Biochemist: The target is the non-functional pseudokinase ZRK2-like from Juglans regia: MAREIANAISYLHTAFSRPIIHNNIEPQNIFIDCHGVPKLTGFSNSLIIPEGETHVKDDSYDRKFSWPRRLLCPHYRKTGCITEKTDVYSFGVTLLRILATNTKVYPVILAGELRGAGVEQQIQAVRDLAIRCMKEEPMERPTMVDVTKELRRIEKSIP

The starting design is a 63-residue minibinder: MTLKELFEEYKKGNLTQKEVVAQIGSQAAPGQTKDPKVDAFLKKPGIKKADPEEVFEELEKLL

Backbone model:
């Protein structure tokens, strides 16, 4: 699940001539369809970075976020700037929220059901990845391409 | 939501162009879409690195 969603976000960021930013990554905007495919939804906050620009400056006070202010990207809170790294931060918060909410269901997060030795190592690797996604400085955060690659590596580390 | 349903909601004013394009784009990632019209369209060579507004316009023509 997590890798498929990370790949969908990376595709939005990289596949078109201008990046598309979801701008509201959270657990409530992720669901599993009737074919078992994880889907991203909730695009009401989405933005397209203008040609030749690196960010969208949000100077609106009307924007609604599902996350409380303390969980929003700190760069956004300080500057109003929305970038691909805004989605990376929110994805990190999403991973930590899911891991913290119910430890009995974290196998569902990674690839449905995970069994055997190394599950605790995989959970710690996902937590470490989420912390990197939540670095205060946006340039220290991985890209969603990097996040997708790391999640694939973690999935393959099952003994 | 199908491609047809997304464009119907757009015509009703319930979705913006940006919302439709973003949702279609997220579903185009490998392993996401089950809609063969979307999949076939987004695999066309001219779509790689296309502008999001042009992608919207081309998909709208297919309906």
């Amino acid at each position: 699940m997590a890798r498929e969603i990370a790949n969908a976000i990376s595709y939005l960021h990289t596949a078109f001539s201008r990046p598309i930013i979801h701008n509201n990554i959270e657990p409530q905007n992720i669901f599993i369809d009737c074919h078992g495919v994880p889907k991203l939804t909730g695009f009401s906050n989405s933005l397209i970075i203008p040609e030749g620009e690196t960010h969208v400056k949000d100077d609106s006070y009307d924007r609604k976020f599902s996350w409380p202010r303390r969980l929003l990207c700190p760069h956004y809170r300080k500057t109003g700037c929305i970038t691909e790294k805004t989605d990376v931060y929110s994805f990190g918060v999403t991973l930590l929220r899911i891991l913290a909410t119910n430890t009995k269901v974290y196998p569902v997060i990674l690839a449905g059901e995970l069994r055997g030795a190394g599950v605790e190592q995989q959970i710690q690797a996902v937590r470490d990845l989420a912390i990197r996604c939540m670095k205060e400085e946006p340039m220290e955060r991985p890209t969603m391409v990097d996040v997708t690659k790391e999640l694939r590596r973690i999935e393959k580390s099952i003994p | 939501m199908t491609l047809k349903e997304l464009f119907e909601e757009y015509k009703k004013g319930n979705l913006t162009q940006k919302e439709v394009v973003a949702q279609i784009g997220s579903q185009a990632a490998p392993g996401q879409t089950k809609d063969p019209k979307v999949d076939a369209f987004l695999k066309k060579p001219g779509i790689k690195k296309a502008d999001p507004e042009e992608v919207f316009e081309e998909l709208e023509k297919l309906l």

Where does it sit?

Structural biologist: The binder's second helix lies against the target's A8, Y11, L12 and F43. A binder loop hydrogen-bonds to the target's T14, A15 and S17, and the fourth helix meets the target's F16, R18, I20 and I48. All structures and outcomes here are computed, with no experiment behind them. Each candidate is compared with the reference, the best design so far.

Biochemist: Take E19→A + A22→E + K49→F in the binder. E19 and A22 rest on the target's F43, E19 also on S44, and K49 hydrogen-bonds to target residues T14, A15 and S17. Is this candidate predicted to bind more strongly?

Structural biologist: No, it appears to bind far more weakly, with no reliable placement on the target. Putting a charge against the target's F43 could be costly, but the changes can't be judged separately.

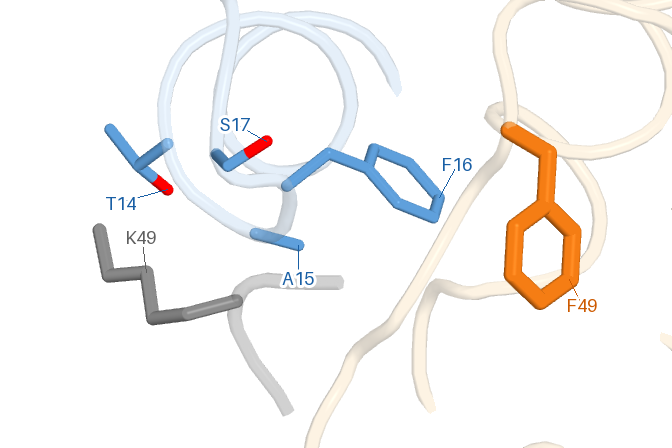
K49→F laid onto the earlier pose near target residues T14, A15, F16 and S17, with the old side chain gray, the new one orange and the target blue. Here and below, any dashes link polar atoms that lie close in one sampled model; the text goes by what most predictions agree on, which may be fewer bonds.

Biochemist: The binder's loop residue I47 has no consistent target contact. Would I47→L hurt binding?

Structural biologist: Yes, it's predicted to hurt badly, leaving no credible binding position. Contacts don't explain this; the loop's shape may be sensitive to where the side chain branches.

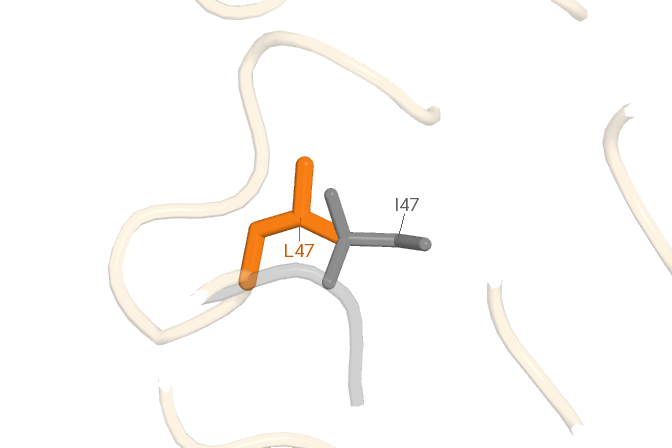
I47→L laid onto the earlier pose, with no target residue close enough to draw.

Biochemist: The binder's D51, in that loop, forms a salt bridge with the target's R18 and a backbone hydrogen bond to S17. How do you rate D51→S?

Structural biologist: Beneficial, the prediction says, so it becomes the reference. Serine gives up the salt bridge but keeps the bond to the target's S17. The binder's V21 now reaches target F16 and its L42 backbone bonds to target Y11, while its K49 releases target T14 and A15. The smaller, neutral residue may let the loop settle differently.

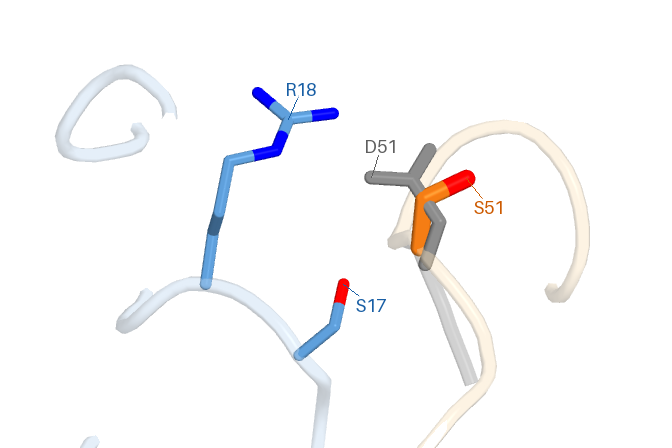
D51→S beside the target's S17 and R18.

Biochemist: S26, in the binder's second helix, leans on the target's F43. Is S26→A likely to gain or lose affinity?

Structural biologist: Likely to lose a great deal. Alanine touches the target's L12 and F43, but the binder's L42 loses its bond to target Y11 and its P52 leaves target I20. The serine hydroxyl may help maintain the binder's local shape.

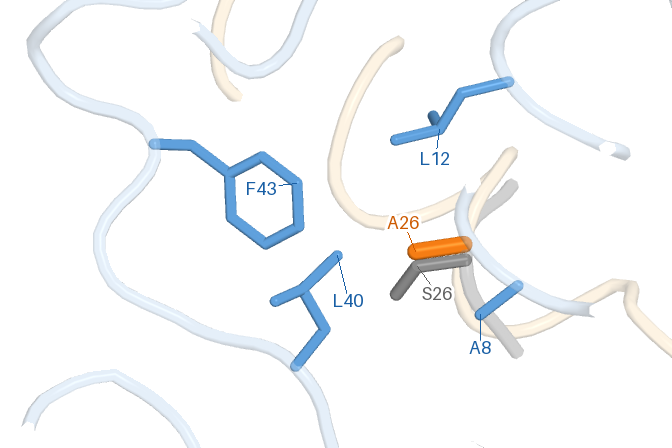
S26→A among the target's A8, L12, L40 and F43.

Biochemist: The binder's P30, at the end of that helix, only grazes the target's N7. Is binding impaired by P30→I?

Structural biologist: Not at all; it's predicted to be enhanced, and this is the new reference. Isoleucine lies against the target's E4 and A8, plausibly covering helix surface that proline leaves open. The binder's A29 gains a backbone bond to target N7, and its A22 reaches target L12.

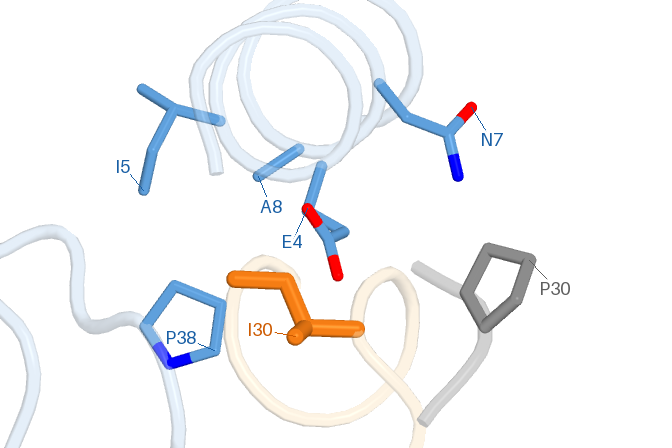
P30→I near the target's E4, I5, N7, A8 and P38.

Biochemist: The binder's loop residue A50 hydrogen-bonds through its backbone to the target's S17. Is A50→R predicted to bind more strongly?

Structural biologist: No, it appears comparable, so the reference stays. Arginine keeps that backbone bonding, and its side chain finds no target partner. A new bond from the binder's K48 to the target's F16 backbone brings no evident benefit.

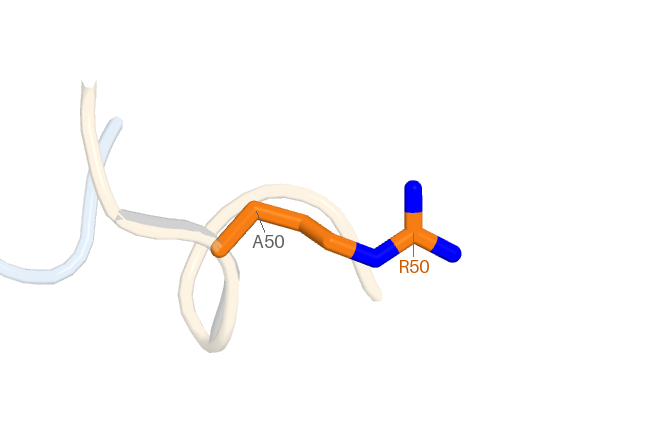
A50→R, with no target residue near enough to show.

Biochemist: The binder's S26 now only brushes the target's A8, L12, L40 and F43. Would S26→G hurt?

Structural biologist: Yes, it's predicted to hurt severely, and no dependable pose emerges. Glycine can loosen a helix, but alanine also fares poorly here, so the missing hydroxyl is the likelier common cause.

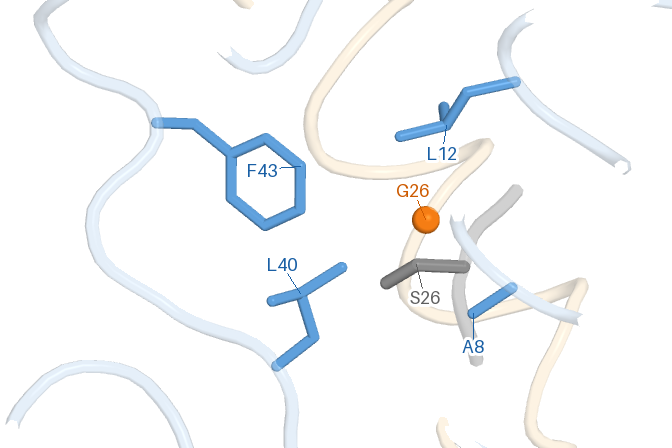
S26→G with the target's A8, L12, L40 and F43.

Biochemist: In the reference, the binder's K48 bonds to the backbone of target residues T14, A15 and S17, as K49 does in the starting design. What's your rating of K48→I?

Structural biologist: Very harmful, most likely; the binder has no convincing modelled position. Isoleucine branches close to the backbone and may disfavor the loop conformation those bonds require.

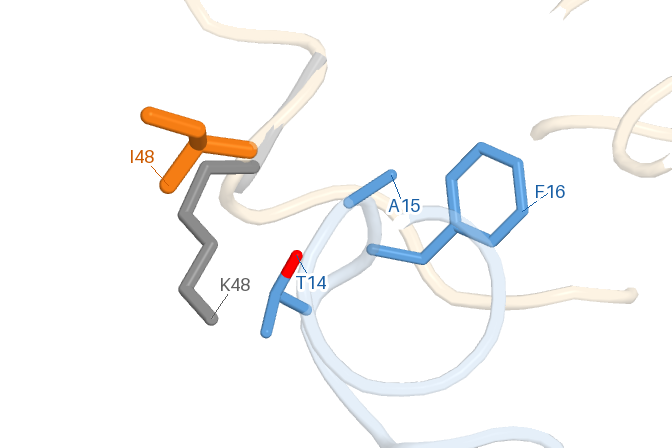
K48→I laid onto the earlier pose beside the target's T14, A15 and F16.

Biochemist: The binder's E19, in the second helix, touches the target's F43 and S44 and bonds to the S44 backbone. Does E19→V gain or lose affinity?

Structural biologist: Likely neither; predicted affinity holds, and the reference stands. Valine keeps only the contact with target F43. The binder's K18 gains a bond to the target's S46 backbone, which may compensate.

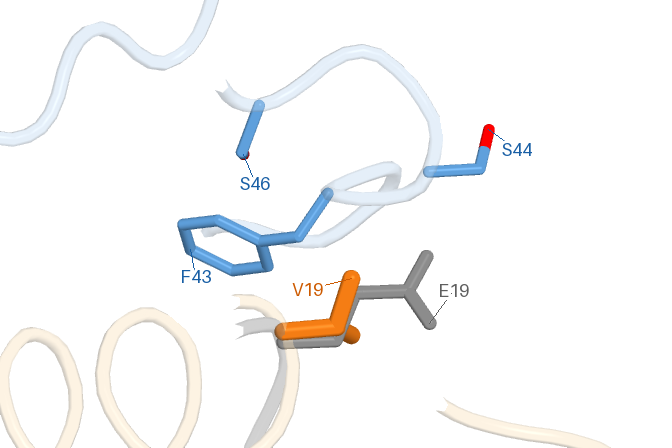
E19→V near the target's F43, S44 and S46.

Biochemist: E53, in the binder's fourth helix, forms a salt bridge with the target's R18. Is binding impaired by E53→D?

Structural biologist: No, it's predicted to be preserved, though the change isn't adopted. The shorter aspartate loses the bridge and just skims the target's I48. That charge pair apparently contributes little.

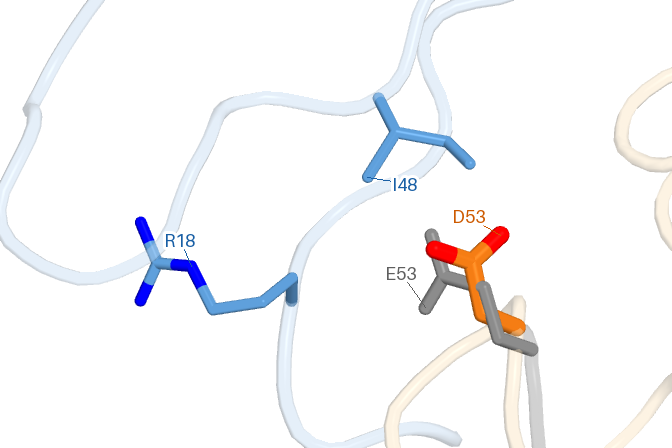
E53→D with the target's R18 and I48.

Biochemist: Back to the binder's A50, with its backbone bonded to the target's S17. Is A50→K predicted to bind more strongly?

Structural biologist: No, it appears comparable, and alanine stays. The backbone bonding persists, as with arginine, which suggests that positive charge here offers nothing.

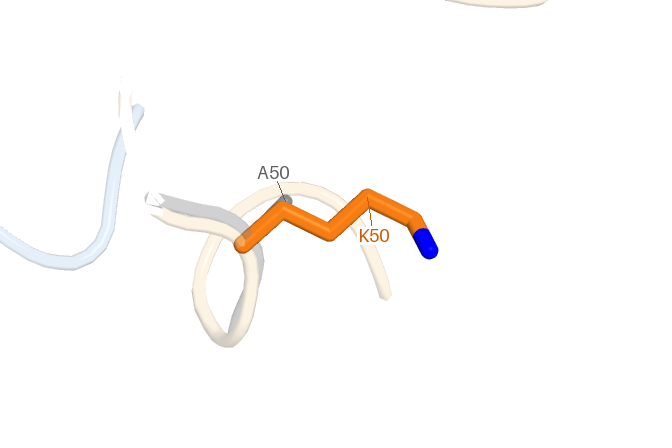
A50→K, with no target residue within drawing range.

Biochemist: Would K48→E hurt, given the binder lysine's bonds to target residues T14, A15 and S17?

Structural biologist: No, the prediction shows no real effect, and the reference is unchanged. Glutamate retains only the backbone pairing with the target's S17. Since reversing the charge is tolerated and isoleucine isn't, a long, flexible, polar side chain may be what counts.

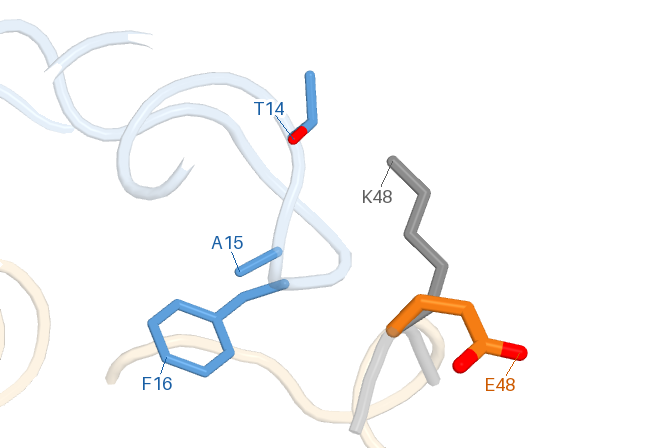
K48→E beside the target's T14, A15 and F16.

Biochemist: Rate A22→L + K48→G + P52→H. The binder's A22 sits on target L12 and F43, its K48 makes those same loop bonds, and its P52 nestles against target F16, R18, I20 and I48.

Structural biologist: Very harmful, by the prediction. Leucine adds contacts with the target's F16 and I20, but glycine loses the loop bonds and histidine keeps only target F16. The binder's L42 and I47 also leave that ring. Crowding, a slacker loop or lost proline packing could each contribute.

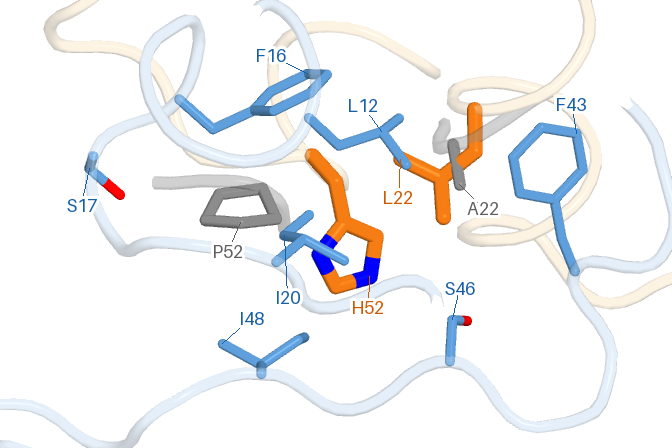
A22→L + P52→H among the target's L12, F16, S17, I20, F43, S46 and I48.

Biochemist: Q23, in the binder's second helix, rests against the target's F43. Should Q23→I gain or lose affinity?

Structural biologist: Probably neither in the model, so glutamine stays. Isoleucine meets the same ring, suggesting that either side chain supplies enough nonpolar surface.

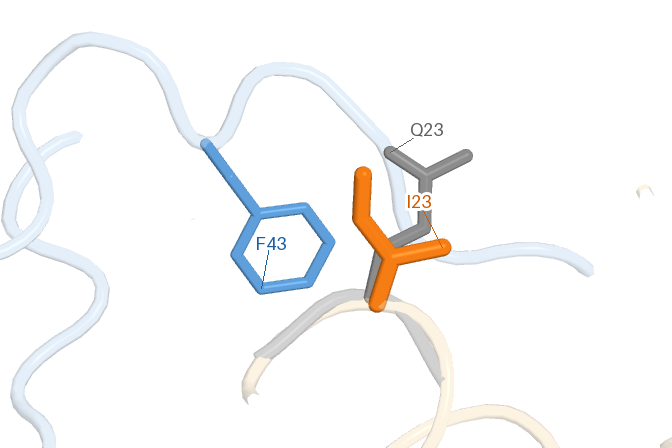
Q23→I next to the target's F43.

Biochemist: The binder's A29 fits against the target's A8 and Y11, with a backbone bond to N7. Is binding impaired by A29→Q?

Structural biologist: Yes, heavily impaired in the prediction. Glutamine touches the target's N7, A8 and Y11, but the backbone bond disappears, and the binder's L42 leaves target F16. This spot probably has too little room for a long side chain.

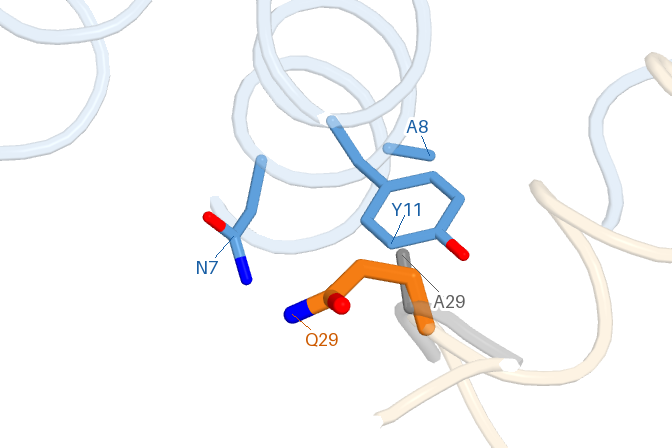
A29→Q against the target's N7, A8 and Y11.

Biochemist: The binder's loop residue Q32 touches the target's V37. Is Q32→M predicted to bind more strongly?

Structural biologist: No, it appears comparable, and it isn't kept. Methionine makes no lasting target contact, so this position seems peripheral.

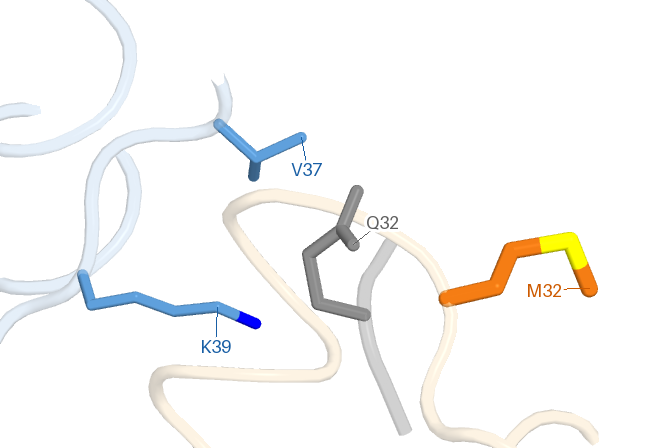
Q32→M near the target's V37 and K39.

Biochemist: In the current reference, the binder's I47 lies against the target's F16. Would I47→L hurt in this setting?

Structural biologist: No, it should help, actually, and it becomes the reference. Leucine stays on target F16, while the binder's A22 gains target I20 and its L42 leaves F16. The same change is predicted to be very damaging in the starting design, where this residue has no consistent contact. With D51→S and P30→I in place, leucine's shape may suit the ring better.

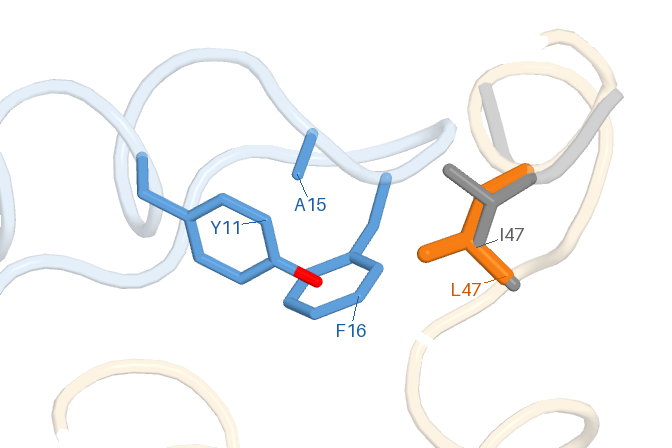
I47→L with the target's Y11, A15 and F16.

Biochemist: How do you rate T16→S + Q32→N + A50→L? The binder's T16 and Q32, both in loops, have no persistent target contact in this reference, and its A50 backbone bonds to the target's S17.

Structural biologist: Beneficial, most likely, and all three enter the reference. Serine and asparagine stay clear of the target, and leucine keeps the same backbone bonding. The contacts don't account for the predicted gain, and no single change can take the credit.

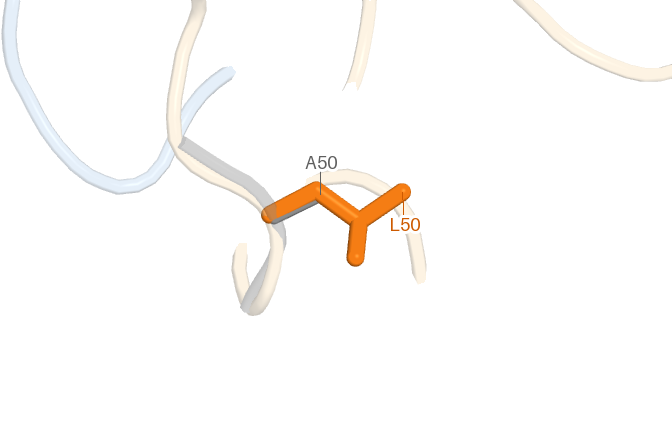
A50→L, with no target residue close enough to appear.

Biochemist: Consider E19→F + Q27→N + L50→M. The binder's E19 touches target F43 and bonds to the S44 backbone, its Q27 grazes target K39, and its L50 bonds to target S17. Is affinity likely to rise or fall?

Structural biologist: It's predicted to fall, so the reference stays. Phenylalanine touches the target's F43 and S44 without the hydrogen bond, while asparagine and methionine keep their predecessors' contacts. The binder's Q23 gains bonds to target L40 and T41. Valine at position 19 also loses the S44 bond and is tolerated, so phenylalanine's bulk or the accompanying changes are likelier causes.

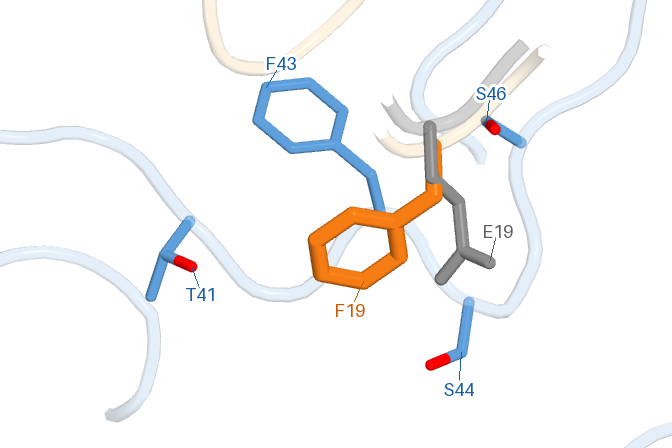
E19→F near the target's T41, F43, S44 and S46.

Biochemist: Which design comes out best overall?

Structural biologist: The one carrying T16→S + P30→I + Q32→N + I47→L + A50→L + D51→S, predicted to bind far better than the start: MTLKELFEEYKKGNLSQKEVVAQIGSQAAIGNTKDPKVDAFLKKPGLKKLSPEEVFEELEKLL

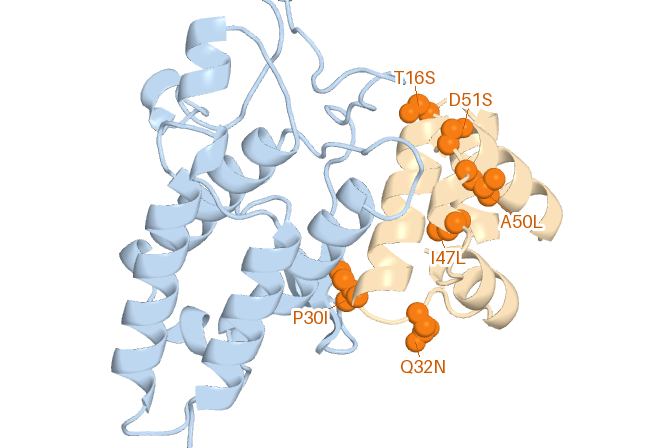
The final complex, with the target pale blue, the binder pale orange and side chains that differ from the start as orange spheres.

Biochemist: So what does this target want from a binder?

Structural biologist: The predictions favor nonpolar cover over its helix and neighboring hydrophobic patch. In the final model, the binder's V21, L47, P52 and V55 surround target F16, and its E19, A22 and Q23 cover target F43. Against the target's helix, they favor a small alanine at binder position 29 and a larger hydrophobic isoleucine at 30. Serine is preferred at 26, despite its scant contact.

They also favor a binder loop whose backbone bonds to target S17, with lysine or glutamate at 48 and serine at 51. Salt bridges to target R18 look individually dispensable, and binder positions 19, 23, 32 and 50 tolerate some variation. The changes to avoid are alanine or glycine at 26, glutamine at 29 and isoleucine at 48. Leucine at 47 is favored only in the later setting, where that position already meets the target's F16.